Target, a helix-turn-helix protein from Comamonas: MIETPFQKHSDTSRSAAEAIADVAHTFKAKVLDAIQKAGVHGMTDEECARQLLLDPNTQRPRRVKLVEEKLVVDSGQRRKTLGGRNAIVWVSAQFKGNA

Starting design, a 94-residue minibinder: ETLKELYKRIYNKFKEKFKKEGGGPFFVFFRLIKAQEVFEMIYEQIEDNIKDLSKEKVEKIFEEARELAKRKGVDEKDLEEVIKMFREWIKSQQ

Co-folded model of the target and the binder:
């Protein structure tokens, strides 16, 4: 099986990755992809929205849905937002062990 | 045609439209993201309510989309075209 992880490349490389990752047409798919690529480090909602250039109100409901679908889980870790509040660090379910 | 296939067709249609209308790559990107915020809201609301999709719920979804489009600066004519596409799809499922 050939894996094509998302990498920071030219616009041409990004377009090819998007064509391969058909689910990237929705915000939910874009959020899942970003969290998966963050591996065990994970992402807070603020980090994810900032990386994807999305409004928090666009990103957060998609992460909520991914949690409901058990594709994303609370890592147990917390990181501070820019406002100084602790936020949940979200990880793809595959990085939470055998759950 | 599934609901997901309809949404992909809508997304690709407006991506190509905005590319043709121009303004440069970053302008087109952000214009598409703003439009996607509205169009996908409709898609997700219909999907979440697919088992109990009354006419009243559908029209409420569209009205919320109109309010969101105003806040995001999404063209009213573009939104009404998308709403028509969703209505036609819903009708085809009956």
């Amino acid at each position: 099986m050939i894996e094509t992880p998302f990498q920071k490349h030219s616009d041409t490389s990004r377009s090819a990755a998007e064509a391969i990752a058909d689910v990237a047409h929705t915000f939910k798919a874009k959020v899942l992809d970003a969290i998966q690529k963050a591996g065990v480090h994970g992402m807070t909602d603020e980090e994810c929205a900032r990386q994807l250039l999305l409004d928090p109100n666009t990103q957060r409901p998609r992460r909520v849905k991914l949690v409901e679908e058990k594709l994303v889980v609370d890592s147990g870790q917390r990181r501070k937002t820019l406002g100084g509040r602790n936020a949940i660090v979200w990880v793809s379910a595959q990085f939470k062990g055998n759950a | 045609e599934t609901l997901k296939e309809l949404y992909k067709r809508i997304y690709n249609k407006f991506k190509e439209k905005f590319k043709k209308e121009g303004g440069g790559p970053f302008f087109v990107f952000f214009r598409l993201i703003k439009a996607q915020e509205v169009f996908e809201m409709i898609y997700e609301q219909i999907e979440d309510n697919i088992k109990d999709l009354s006419k009243e719920k559908v029209e409420k979804i569209f009205e919320e989309a109109r309010e969101l489009a105003k806040r995001k600066g999404v063209d009213e004519k573009d939104l009404e075209e998308v709403i028509k596409m969703f209505r036609e799809w819903i009708k085809s499922q009956q």

The site on the target includes a helical stretch from S13 to D22, a loop from V23 to T26, and a helix bearing F27, K28 and K30. Nearby lie the loop residues L53, L54 and D55, followed by the helical T58, R62 and K65.

Every structure and binding effect described here is computed rather than measured. Each trial mutates the incumbent, the best design so far. The first incumbent is the starting design, which cannot be placed on the target with confidence.

## Trial 1

Q: If I introduce E40D, does predicted binding go down?

A: No, it goes up sharply, and this variant becomes the incumbent. The binder now has a defined pose, with D40 in helix 2 resting against target F27, hydrogen-bonding to its backbone and forming a salt bridge with target R62. Aspartate keeps glutamate's charge on a shorter side chain, which may put it at a better distance for both partners.

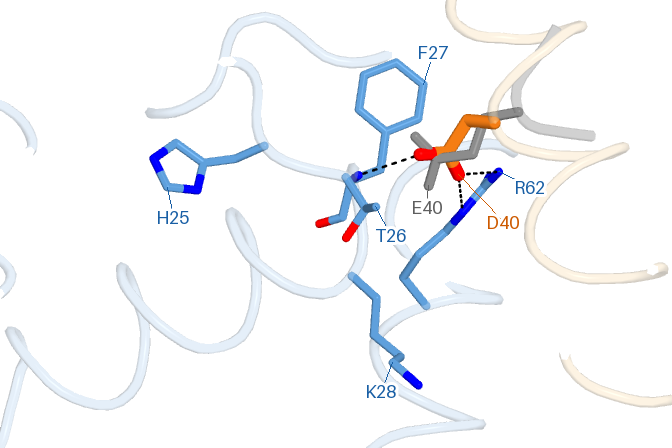
E40D beside target F27 and R62, with the old side chain gray, the new one orange and target residues blue. Dashes in these pictures mark polar contacts in a single prediction; the text counts only contacts that most of the models share.

## Trial 2

Q: Would the E37L/K72R variant be expected to bind more weakly than the incumbent, or more strongly?

A: Far more weakly, so it is discarded. In the incumbent, E37 in helix 2 touches target F27 and hydrogen-bonds to target T58, while K72 in helix 3 pairs with target D55. The variant has no reliable pose. Arginine keeps the positive charge, whereas leucine cannot keep the hydrogen bond, so E37L is the likelier cause, though it is not isolated.

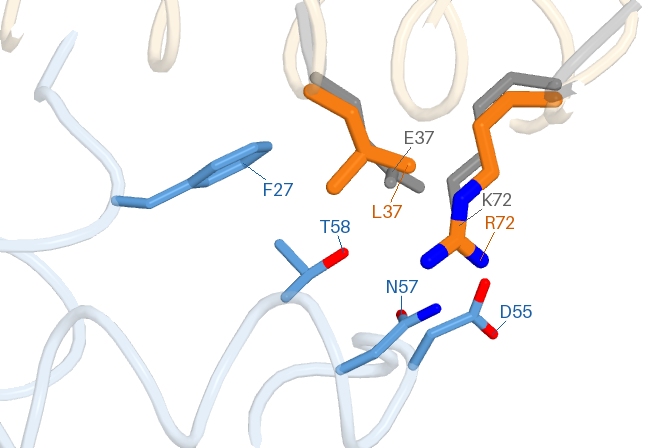
E37L/K72R overlaid on the earlier pose, near target F27, D55 and T58.

## Trial 3

Q: Does E37R improve predicted binding to the target?

A: No, it makes it much worse, and the binder keeps E37. That glutamate lies near the like charge of target D55, so reversing it looks attractive, yet the pose becomes uncertain. Its fit against target F27 and T58 may matter more than the repulsion, which would also explain the leucine result.

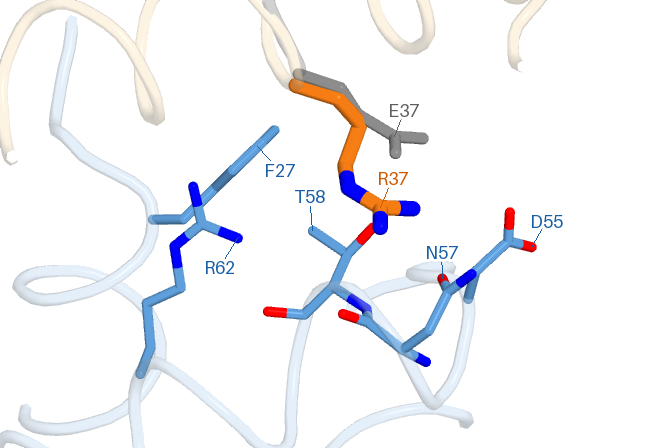
E37R overlaid on the earlier pose, near target F27, D55 and T58.

## Trial 4

Q: Does E44Q give this binder better predicted affinity than the incumbent has?

A: No, poorer, so E44 stays. This helix 2 glutamate forms a salt bridge with target R62, whereas the neutral glutamine only grazes target K28. The binder shifts and its E47 pairs with target K28, which apparently does not make up for the lost bridge.

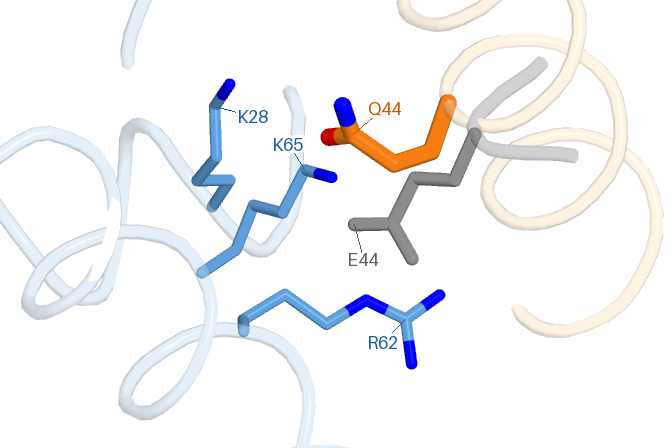
E44Q with target K28, R62 and K65.

## Trial 5

Q: If I introduce Y7F/D52N, does modelled binding drop?

A: No, it rises, and both mutations are carried forward. F7 in helix 1 lies against target H25 and T26 as the tyrosine did, and binder loop position 52 has no lasting contact in either form. Elsewhere, binder Y11 gains contact with target A21 and a hydrogen bond to target K30, and binder P25 meets target E18. Binder E37 escapes the like charge of target D55, although the salt bridges of binder D40 and K72 are lost. A small resettling may explain the gain, but neither mutation can be credited alone.

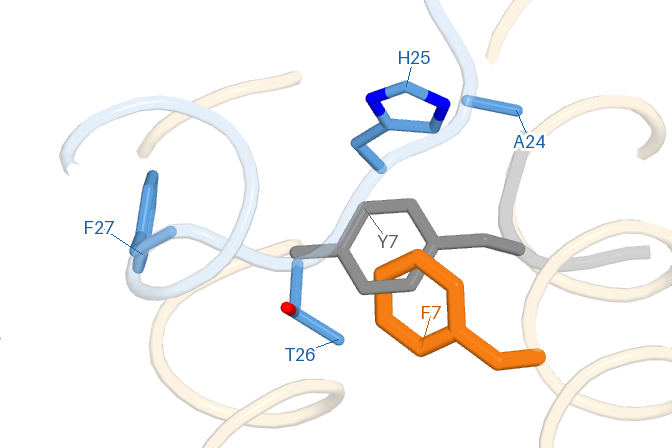
Y7F with target H25 and T26.

## Trial 6

Q: Would Q36E/Y43K be predicted to weaken the incumbent's binding, or strengthen it?

A: Weaken it greatly, so neither is kept. In binder helix 2, Q36 touches target F27 and hydrogen-bonds to target K30 and the backbone of target H25, while Y43 leans on target T26. The variant cannot be placed reliably. Glutamate lacks the amide's hydrogen-bond donor and lysine lacks the aromatic face, and either loss could be responsible.

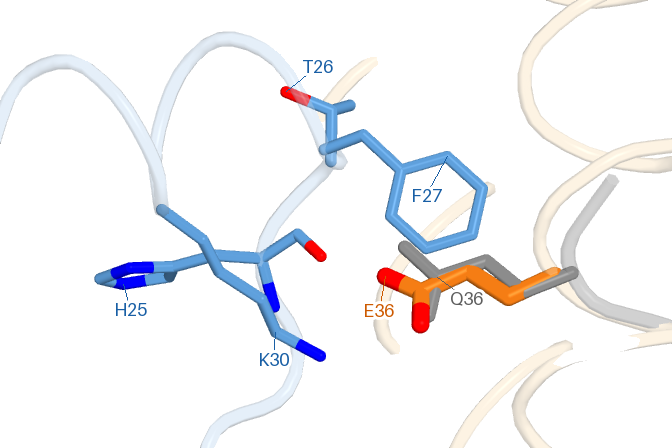
Q36E overlaid on the earlier pose, near target H25, F27 and K30.

## Trial 7

Q: Does I33N improve computed binding?

A: No, it makes it worse, and I33 stays. This helix 2 isoleucine fits against target F27 and L54, while asparagine only brushes them and their neighbours. Binder F30 picks up target L53, but the contacts recently gained by binder Y11 and P25 disappear. A polar amide seems a poor match for this greasy patch.

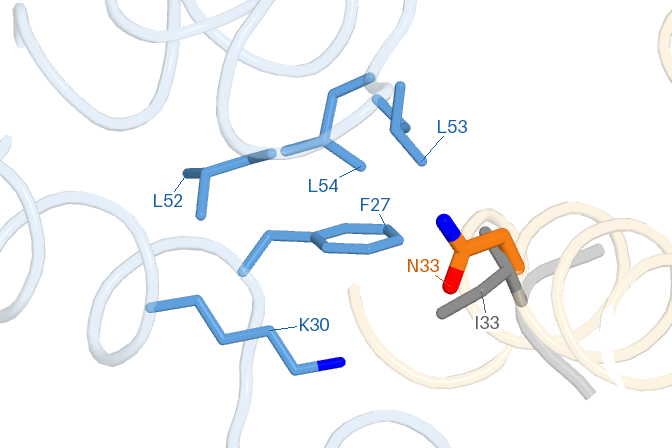
I33N with target F27, K30, L53 and L54.

## Trial 8

Q: Does F7N/I33D give better predicted affinity than the incumbent has?

A: No, far poorer, and the incumbent stands. Small polar groups replace the ring against target H25 and T26 and the isoleucine against target F27 and L54, and no convincing pose remains. Burying a charge at binder position 33 is probably costly, though losing F7 may contribute too.

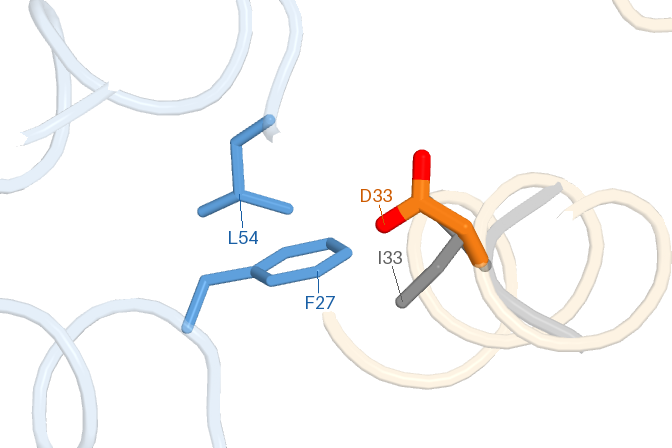
I33D overlaid on the earlier pose, near target F27 and L54.

## Trial 9

Q: If I introduce F18Y, does predicted binding go down?

A: Yes, it drops steeply, so F18 is retained. This helix 1 residue has no persistent contact with the target, yet one added hydroxyl leaves the pose uncertain. The contacts do not explain this, although an effect on the binder's own fold is possible.

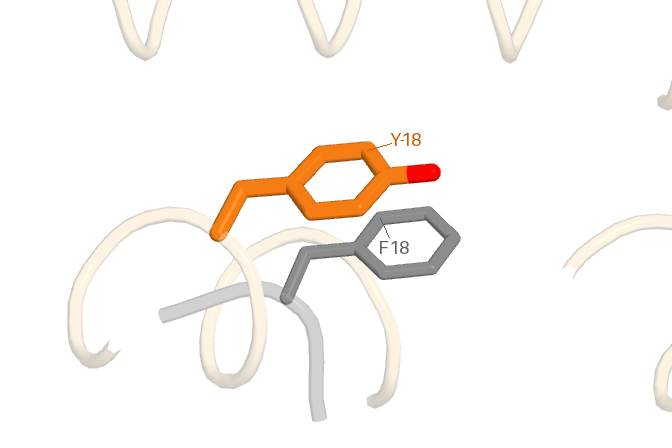
F18Y, with no target residue close enough to be drawn.

## Trial 10

Q: Would the K15L/F29L variant be expected to bind less tightly than the incumbent, or more?

A: Much less tightly, and it is set aside. K15 in helix 1 forms a salt bridge with target D22, and F29 in helix 2 covers target A17, I20 and L53. Leucine removes the charge from one position and some bulk from the other. Either could explain why the variant finds no dependable pose.

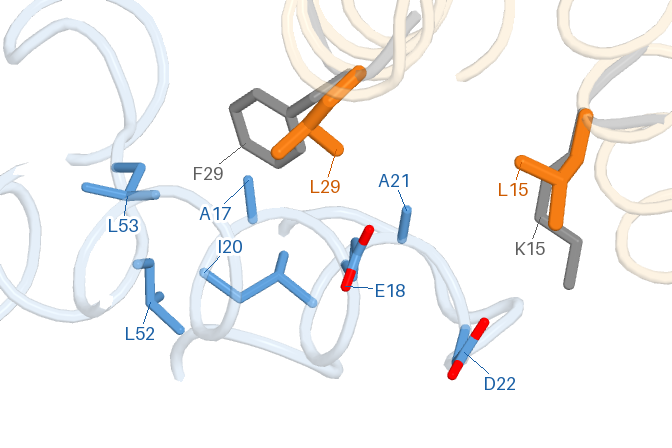
K15L/F29L overlaid on the earlier pose, near target A17, I20, D22 and L53.

## Trial 11

Q: Does F7H/K15F improve modelled binding?

A: No, it makes it far worse, so both are dropped. Histidine offers target H25 and T26 a smaller, more polar ring, and phenylalanine cannot form the salt bridge to target D22. The pose is unresolved, as in the previous trial that removed binder K15, but each time a second mutation could share the blame.

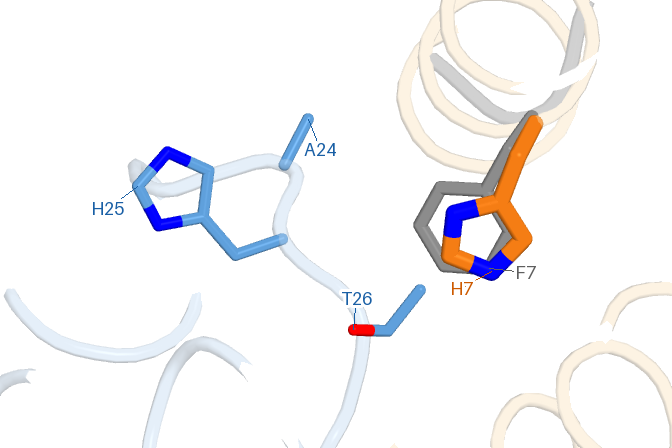
F7H overlaid on the earlier pose, near target A24, H25 and T26.

## Trial 12

Q: Does E44L/D48N give better computed affinity than the incumbent has?

A: No, much poorer, and both acids stay. Along binder helix 2, E44 pairs with target R62 and D48 with target K65. With both neutralized, no clear pose is found. Together with E44Q, this suggests that the target's basic patch needs negative charge opposite it.

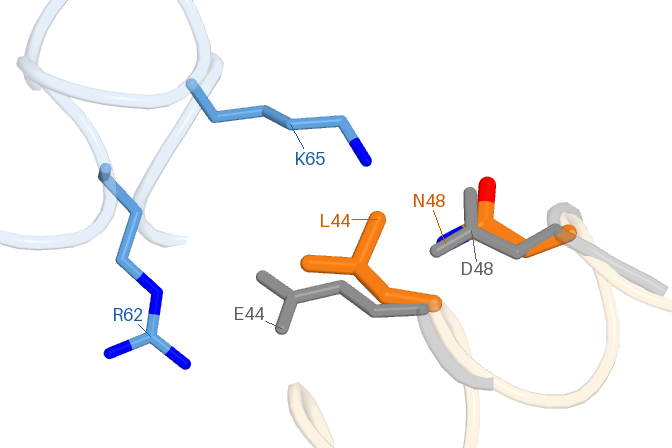
E44L/D48N overlaid on the earlier pose, near target R62 and K65.

## Trial 13

Q: If I introduce P25F/D75S, does predicted binding fall?

A: No, it goes up, and this variant becomes the incumbent. P25 in helix 2 touches target R14 and E18, and the larger phenylalanine reaches target A17 as well. Binder loop position 75 has no regular contact before or after.

Binder F7 also gains target A24, and binder K15 and F29 both engage target A21. In exchange, binder Y11, F26 and I33 lose target K30, A17 and L54, respectively. Broader coverage of the target helix plausibly helps, but the two mutations are not tested separately.

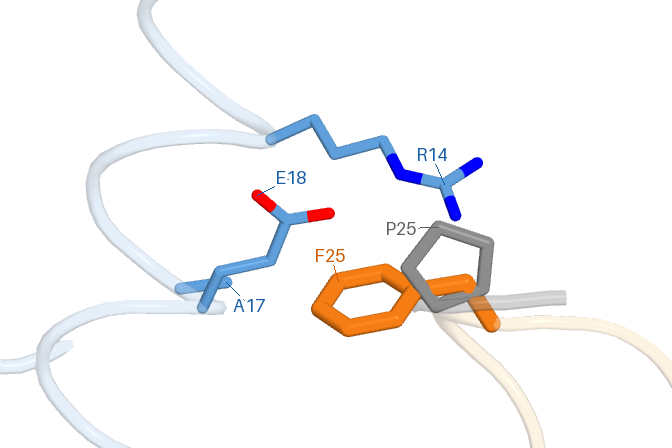
P25F with target R14, A17 and E18.

## Trial 14

Q: Would the Y11F variant be predicted to bind more weakly than the incumbent, or more strongly?

A: More weakly, so Y11 stays. This helix 1 tyrosine lies over target A21, V23 and A24 and hydrogen-bonds to the A21 backbone. Phenylalanine keeps target V23 and A24 but loses A21, and binder F7 slips off target A24. Since only the hydroxyl is removed, its hydrogen bond probably helps seat helix 1.

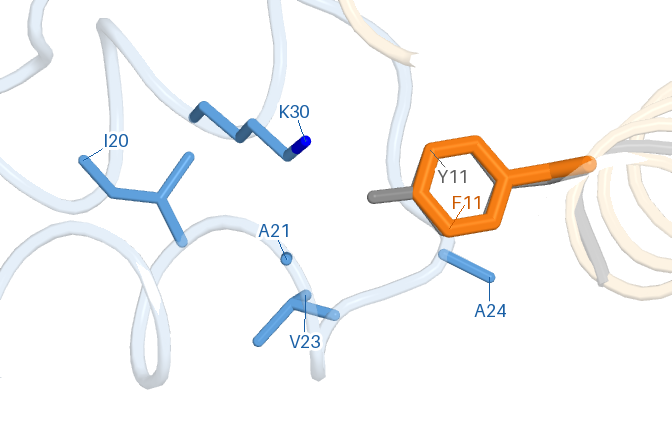
Y11F with target A21, V23 and A24.

## Trial 15

Q: Does F7Y/K15M improve predicted binding?

A: No, it makes it worse, and the incumbent is unchanged. Binder Y7 holds target H25 and T26 but loses target A24. Binder M15 touches target A21 without lysine's hydrogen bond to that backbone or its salt bridge to target D22. Binder D40 also loses target T26. Binder K72 regains target D55, but that appears too little to offset the losses.

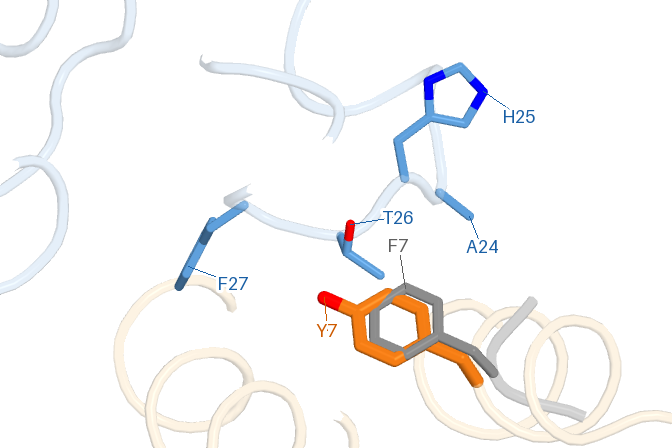
F7Y with target A24, H25 and T26.

## Trial 16

Q: Does Y11F/F29V give better modelled affinity than the incumbent has?

A: No, far poorer, so it is rejected. Binder F29 spans target A17, I20, A21 and L53, and the variant has no trustworthy pose. Y11F alone is less damaging, which points to an added cost from F29V. Valine is probably too short for this surface, and it is also less at home in a helix.

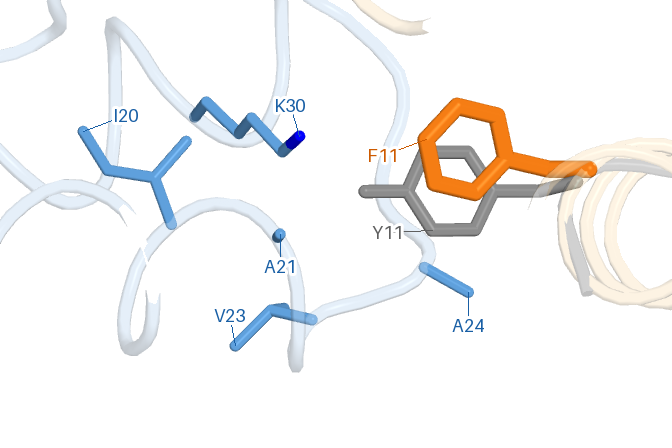
Y11F overlaid on the earlier pose, near target A21, V23 and A24.

## Trial 17

Q: If I introduce Q36F/E44L, does computed binding go down?

A: Yes, it drops a long way, and neither is adopted. These nonpolar side chains cannot reproduce the hydrogen bond from binder Q36 to the target H25 backbone or the salt bridge from binder E44 to target R62. The binder's placement becomes doubtful, suggesting that extra hydrophobic surface does not replace these polar contacts.

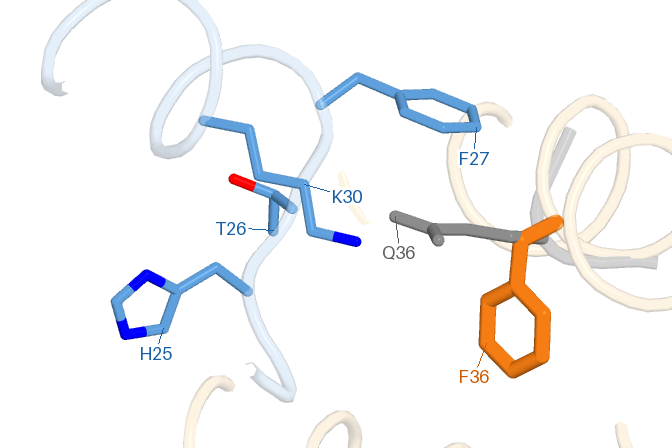
Q36F overlaid on the earlier pose, near target H25 and F27.

## Trial 18

Q: Would F7Q/Y11F be expected to loosen the incumbent's hold on the target, or tighten it?

A: Loosen it greatly, so the incumbent remains. The variant gives up both the hydroxyl that bonds to target A21 and the ring that covers target A24, H25 and T26, and it has no settled pose. The loss exceeds that of Y11F alone, so glutamine seems a poor substitute for binder F7.

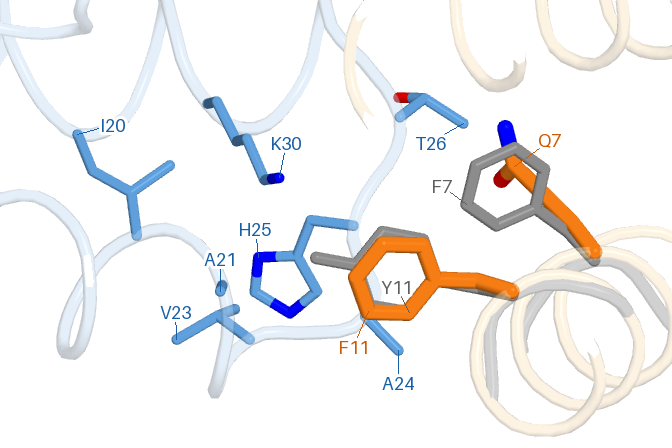
F7Q/Y11F overlaid on the earlier pose, near target A21, A24, H25 and T26.

## Trial 19

Q: Does Y11K improve predicted binding to the target?

A: No, it makes it far worse, and Y11 is kept. Lysine can donate hydrogen bonds but has no flat ring to lay over target A21, V23 and A24. The pose survives with phenylalanine and becomes uncertain with lysine, so the ring probably matters as well as the hydroxyl, though the new charge may also hurt.

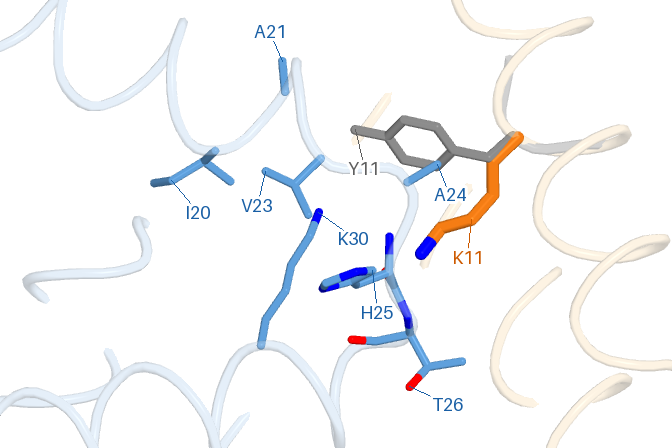
Y11K overlaid on the earlier pose, near target A21, V23, A24 and K30.

## The resulting design

The best design carries Y7F/P25F/E40D/D52N/D75S. It has a confidently modelled interface and is predicted to bind far better than the start.

Final sequence: ETLKELFKRIYNKFKEKFKKEGGGFFFVFFRLIKAQEVFDMIYEQIEDNIKNLSKEKVEKIFEEARELAKRKGVSEKDLEEVIKMFREWIKSQQ

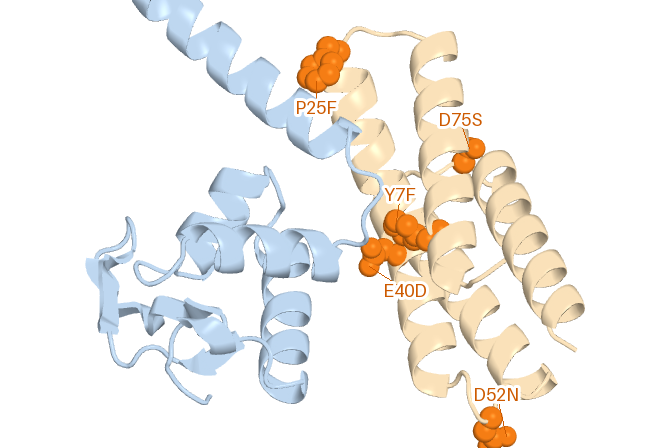
The final complex, with the target pale blue, the binder pale orange and side chains that differ from the start as orange spheres.

## What this target wants

The predictions favor large nonpolar side chains on the early part of binder helix 2, with F25, F26 and F29 covering the target helix from S13 to A21 and I33 against target F27. On binder helix 1, they favor phenylalanine at 7 against the target's A24 to T26 loop, tyrosine at 11 for both ring and hydroxyl, and lysine at 15 opposite target D22.

Farther along binder helix 2, they favor well-placed polar groups: Q36 for the target H25 backbone, E37 for target T58, and the short aspartate at 40 for the target F27 backbone. In the final model, binder D40 and E44 both pair with target R62, and binder D48 pairs with target K65.

The changes to avoid, by these predictions, are neutralizing binder E44, reversing the charge of E37, making position 33 polar and removing either feature of Y11. Shrinking F29 or replacing F7, K15 or Q36 also looks unfavorable, though that evidence comes from paired mutations. Even a binder residue with no lasting target contact, such as F18, may not tolerate a small change.